The target is Protein enhancer of rudimentary-like, from Diptera: MSHTILLVQPGACPQSRTFCDYESLNECMEGVCKSYEDHLKKLYPNKRTIKYEIGQLFDFIDTMRDICCLVYQKTTRTYAPFNKKWIKDKLYVMLRSAS

The starting antibody Fv, with its heavy and light chains each numbered sequentially: VH: EVQLVQSGAEVKKPGASVKVSCKASGYTFTDFNIHWVRQAPGQGLEWIGYIGPDDGDTTYARKFQGRVTMTADTSTSTVYMELSSLRSEDTAVYYCARPDVIGIPYFLYWGQGTLVTVSS VL: DVQVTQSPSSLSASVGDRVTITCRSSQSLDLSEYYHGLSWYLHKPGKAPQLLIYEASTRASGVPDRFSGSGSGTDFTLTISSLQPEDFATYYCQQVRTSPLTFGQGTKVEIK

Every structure and outcome here comes from a computer prediction, not from a laboratory measurement.

Is heavy V101Y with light Y34G deleterious to binding? Yes, it is predicted to be. In the starting design, heavy V101 in CDR-H3 rests against target R96 and S99, while light Y34 in CDR-L1 meets target D89 through packing and a backbone hydrogen bond. The mutant cannot be placed reliably on the target, and neither swap can be blamed alone. Both are dropped.

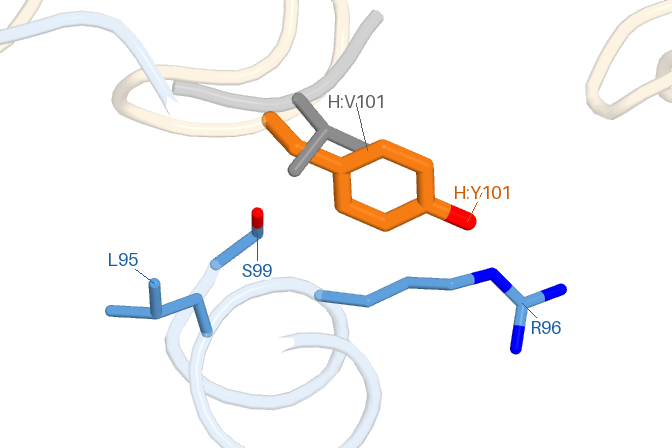
Heavy V101Y, with the old side chain gray, the new one orange, and target L95, R96 and S99 blue. These views use one predicted model apiece and draw its polar contacts as dashes; the discussion ignores those that don't recur across predictions.

What does light R97H do to binding strength? Predicted strength decreases. This CDR-L3 arginine forms salt bridges with target D59 and D62, though it also lies near the positive target K88. The mutant's placement is uncertain, but a shorter, mostly uncharged histidine probably serves those acids poorly. Arginine stays.

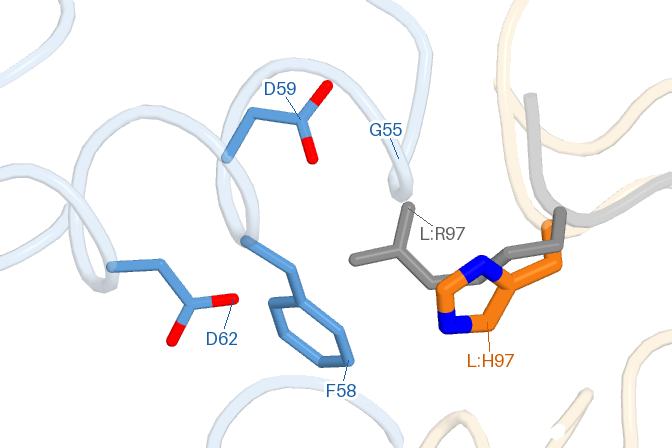
Light R97H beside target G55, F58, D59 and D62.

If we make heavy Y106P, do we lose affinity? No, predicted affinity is about the same. Proline gives up this CDR-H3 tyrosine's hydrogen bond to target Y92. Elsewhere, heavy G103 loses its backbone bond to target I54, while heavy D55 gains a salt bridge to target K51. Such changes may offset one another, and the swap is not kept.

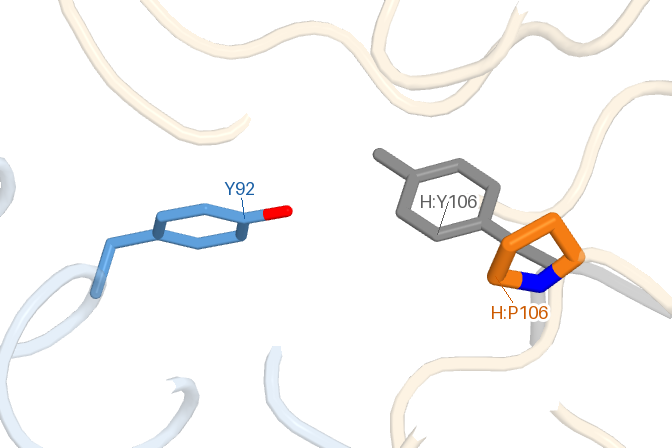
Heavy Y106P beside target Y92.

Up, down, or flat: binding after light E55Q? Down, in the prediction. Light E55 in CDR-L2 lies against target Y92 and R96, hydrogen bonding to the tyrosine and forming a salt bridge with the arginine. Glutamine is similar in shape but uncharged. With no dependable structure of the mutant, the cause stays open, and glutamate remains.

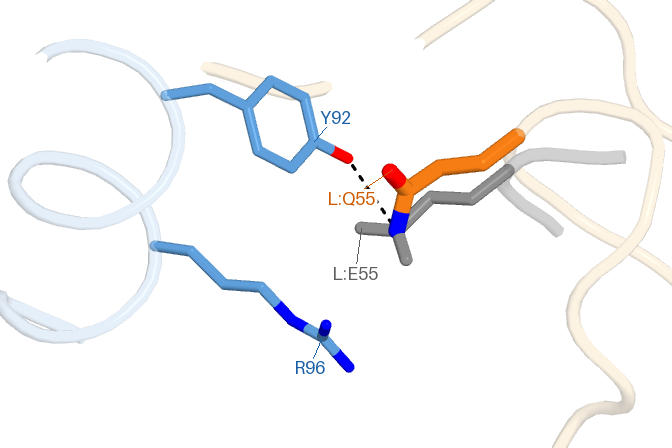
Light E55Q beside target Y92 and R96.

Is light E33N with light E55A deleterious to binding? No, the pair is predicted to be neutral. Alanine only grazes target Y92 and loses the salt bridge to target R96. Asparagine, in CDR-L1, replaces a like-charge approach to target D89 with a hydrogen bond and also touches target K85. That relief may compensate for the alanine, though neither swap is tested alone. Neither is kept.

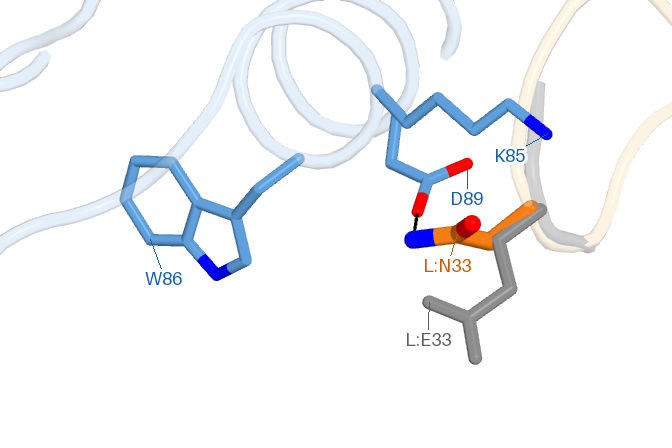
Light E33N beside target K85, W86 and D89.

How does heavy D55F affect binding strength? Modelled strength is essentially unaffected. The CDR-H2 aspartate only brushes target K47 and T49, whereas phenylalanine lies along the target loop of K47, R48 and T49. A greasy ring seems to earn little on this polar surface, so the starting design stands.

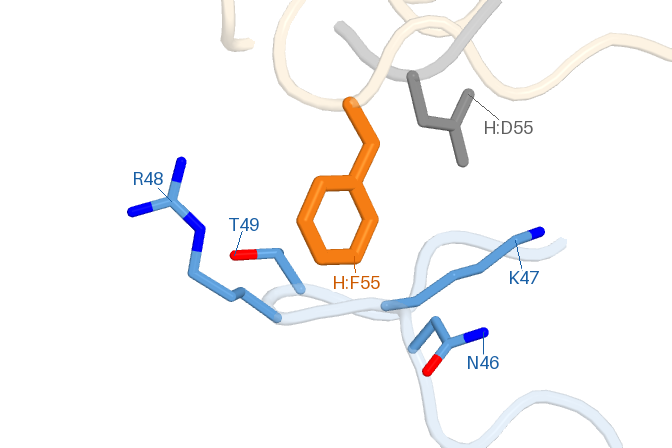
Heavy D55F beside target N46, K47, R48 and T49.

If we make light L31Y and light Y34K, do we lose affinity? No, predicted affinity rises greatly. Light L31 touches target F58 and Y92, and tyrosine keeps these while extending to target I54 and G55, plausibly filling the space between the helices better. The lysine lacks the old backbone bond to target D89 but still lies against that acid, where a positive charge should be welcome. Light E33 also trades its approach to target D89 for a salt bridge to target K85. The swaps share the credit, and this mutant becomes the best design so far.

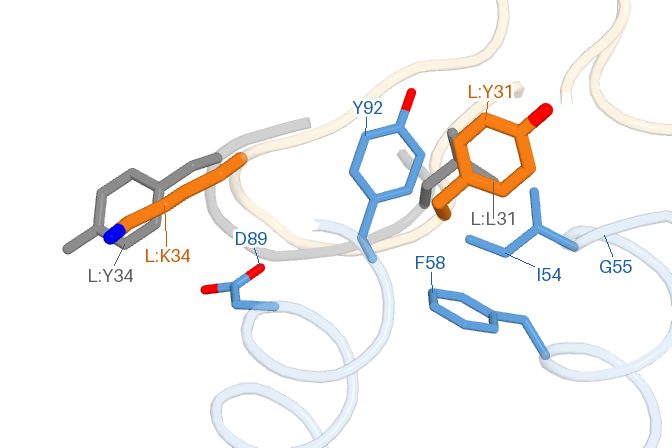
Light L31Y and Y34K beside target I54, G55, F58, D89 and Y92.

Up, down, or flat: binding after light Y31E? Far down, as computed. Glutamate still touches target F58 but gives up target I54, G55 and Y92. It gains a salt bridge to target K88 while coming close to the negative target D62. This largely hydrophobic patch appears to prefer a broad ring to a charge, and tyrosine stays.

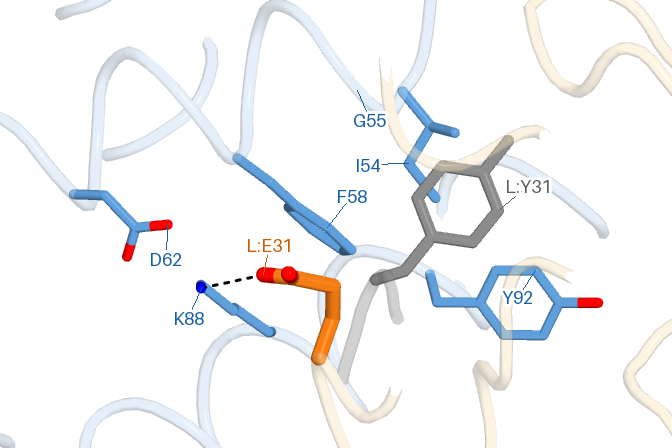
Light Y31E beside target I54, F58, D62, K88 and Y92.

Is heavy P105Y with light Y35N and light R97Y deleterious to binding? Yes, severely so in the prediction. In the best design so far, heavy P105 skims target E53, light Y35 covers target Y92 and V93, and light R97 bonds to target D59 and the backbone of target G55. No reliable complex emerges for the mutant. Losing the arginine is a plausible contributor, given light R97H, but the other swaps may matter too. All are dropped.

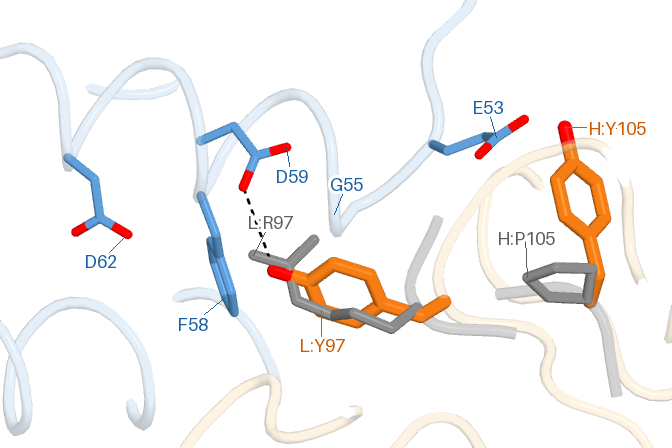
Light R97Y and heavy P105Y beside target E53, G55, F58, D59 and D62.

What is the impact of light Y35F on binding strength? Predicted strength hardly changes. Phenylalanine preserves the contact with target Y92 and V93 and adds target D89, although light E33 loses its salt bridge to target K85. The hydroxyl looks dispensable, but the swap is not adopted here.

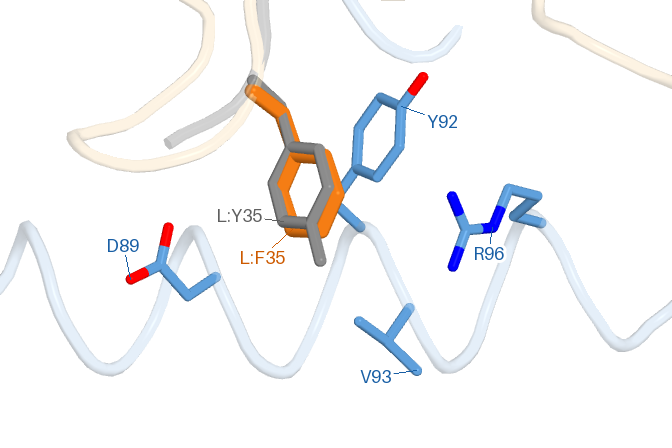
Light Y35F beside target D89, Y92, V93 and R96.

If we make heavy D57W, P105R and Y106W, do we lose affinity? Yes, modelled affinity falls. Heavy W57 leans on target K47 and K51 but cannot form the aspartate's salt bridge to K47. Heavy R105 meets target E53 more fully than proline does, and heavy W106 just reaches target Y92. Removing an acid beside a basic loop may be the cost, though it is not isolated. None is kept.

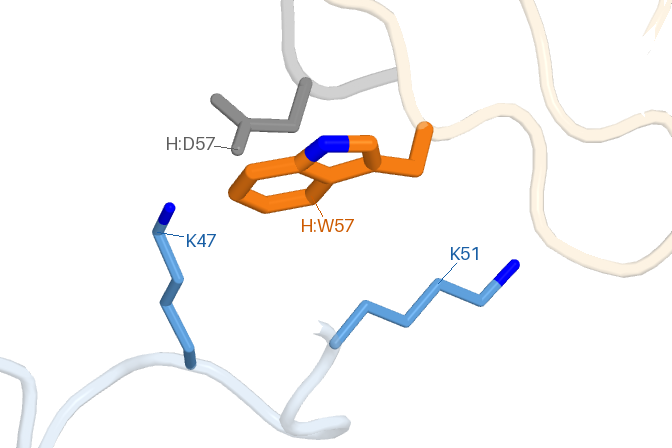
Heavy D57W beside target K47 and K51.

Up, down, or flat: binding after heavy G103Y, heavy I104Y and light Y35M? Down, by prediction. The CDR-H3 tyrosines retain the old contacts and add others, including target L95, while methionine exchanges target V93 for D89. Elsewhere, light Y31 leaves target Y92 and light E55 loses its salt bridge to target R96. The added bulk may unsettle useful neighbours, and the mutant is set aside.

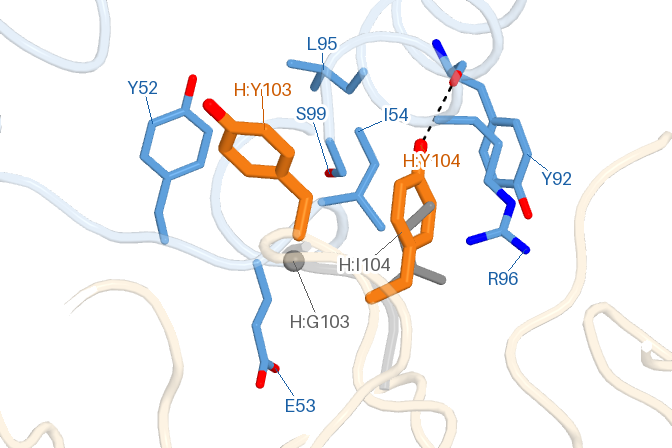
Heavy I104Y and G103Y beside target Y52, I54, Y92, L95 and R96.

Is the combination of heavy G103Y, I104K and P105R deleterious to binding? Yes, it is computed to be. The arginine gains a salt bridge to target E53, but the antibody shifts on the target. Heavy 103 loses its backbone bond to target I54, and heavy 104 moves from target I54, Y92 and R96 to A98 and S99. Lysine probably suits the isoleucine's hydrophobic seat poorly, though the swaps cannot be separated. All are dropped.

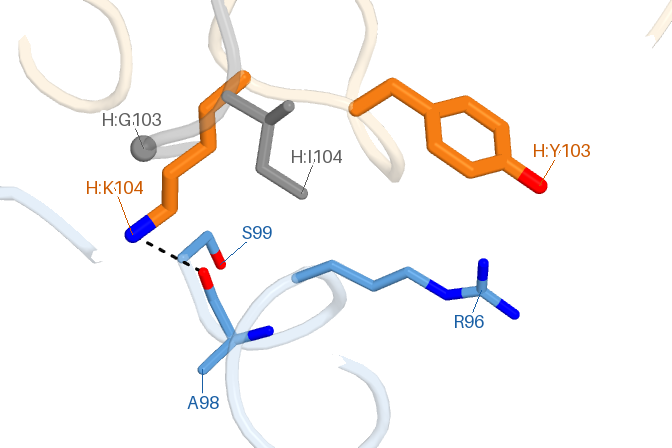
Heavy I104K and G103Y beside target R96, A98 and S99, with the old binder laid onto the new pose.

What do heavy Y50F and I102V do to binding strength? They leave the predicted strength about level. Either ring at heavy 50 scarcely reaches target E53. Valine stays against target S99, without the isoleucine's backbone hydrogen bond. These conservative swaps seem tolerated, but neither is carried forward.

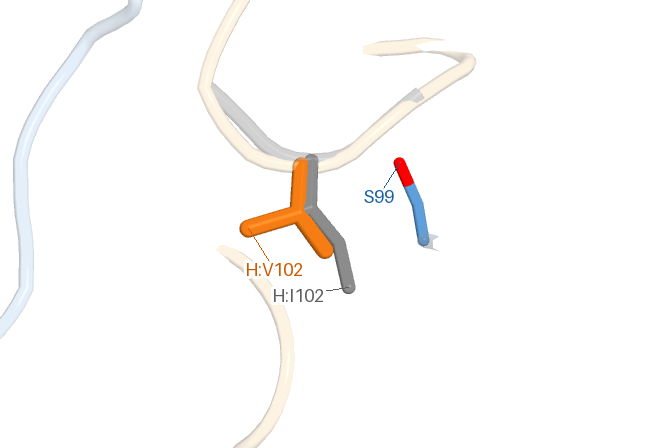
Heavy I102V beside target S99.

If we make heavy G103I and light Y31S, do we lose affinity? Yes, predicted affinity falls steeply. Both positions meet target I54, the glycine through its backbone and the tyrosine as part of the patch that includes target F58 and Y92. Serine is probably too small to cover that patch, and isoleucine may crowd the backbone pairing, but there is no trustworthy structure to check against. Neither is kept.

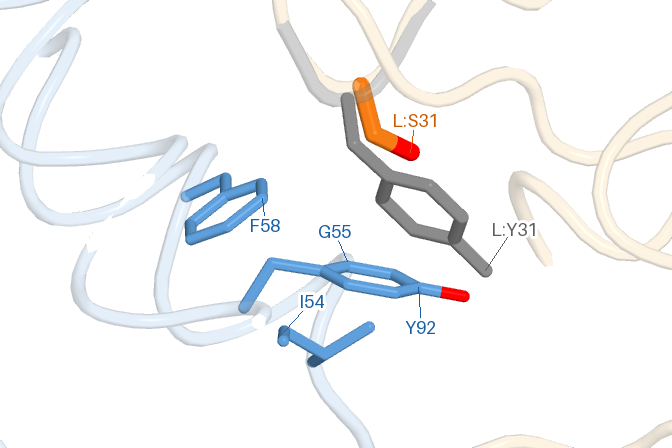
Light Y31S beside target I54, G55, F58 and Y92.

Up, down, or flat: binding after heavy G52D? Up, in the prediction. This CDR-H2 glycine hardly reaches target K51, whereas aspartate forms salt bridges with target K47 and K51. Heavy D54 moves its own salt bridge from target K51 to R48, and heavy T30 gains a backbone bond to target K51. An extra acid appears to complement this basic loop, and the mutant becomes the best design so far.

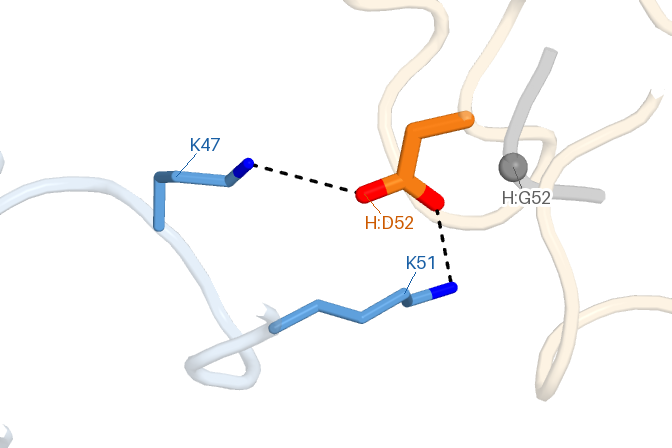
Heavy G52D beside target K47 and K51.

Is the combination of light D30E, Y35F and V96Y deleterious to binding? No, it is predicted to be advantageous. Light D30 has no lasting target contact, but the longer glutamate reaches target K85 for a salt bridge. Phenylalanine still covers target Y92 and V93, and the new CDR-L3 tyrosine grazes target Y92. Since light Y35F alone is neutral in an earlier background, the salt bridge is a plausible contributor, although no mutant isolates it. All three swaps are kept.

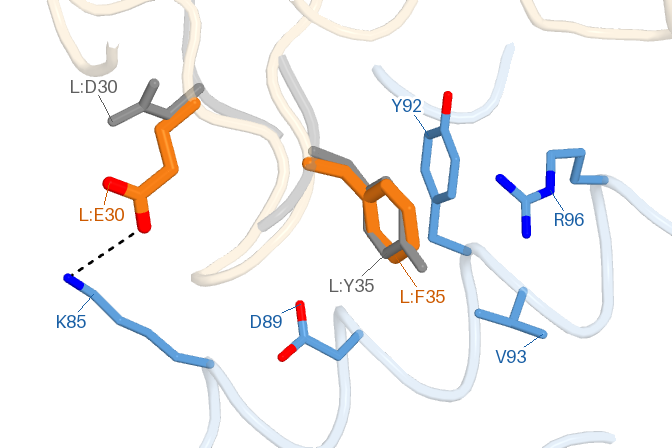
Light Y35F and D30E beside target K85, D89, Y92, V93 and R96.

The best design overall carries heavy G52D with light D30E, L31Y, Y34K, Y35F and V96Y. It is predicted to bind far better than the start, with a confidently modelled interface.

Its sequence is: VH: EVQLVQSGAEVKKPGASVKVSCKASGYTFTDFNIHWVRQAPGQGLEWIGYIDPDDGDTTYARKFQGRVTMTADTSTSTVYMELSSLRSEDTAVYYCARPDVIGIPYFLYWGQGTLVTVSS VL: DVQVTQSPSSLSASVGDRVTITCRSSQSLEYSEKFHGLSWYLHKPGKAPQLLIYEASTRASGVPDRFSGSGSGTDFTLTISSLQPEDFATYYCQQYRTSPLTFGQGTKVEIK

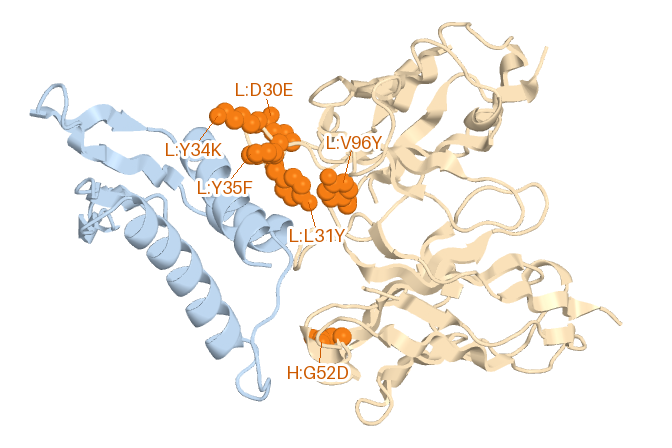
The final complex, with the target pale blue, the binder pale orange and the side chains that differ from the start as orange spheres.

The predictions favor a binder with a hydrophobic centre and matched charges around it. At the centre, they favor tyrosine at light 31 across target I54, G55, F58 and Y92, and either tyrosine or phenylalanine at light 35 over target Y92 and V93. The best design also retains heavy G103, paired with the backbone of target I54, and heavy I104 against target I54, Y92 and R96.

Around that centre, they favor CDR-H2 acids at heavy 52, 54 and 57 facing target K47, R48 and K51, arginine at light 97 facing target D59, and glutamate over glutamine at light 55 beside target R96. Light E30 near target K85 and light K34 on target D89 fit the same pattern, though each is supported only in combination.

The swaps to avoid put an acid at light 31 or take the arginine from light 97. Every combination that enlarges heavy 103 also fares worse. Extra contact alone is no sign of progress: large rings added along the target's basic loop or at heavy 103 and 104 touch more of the target without improving predicted binding.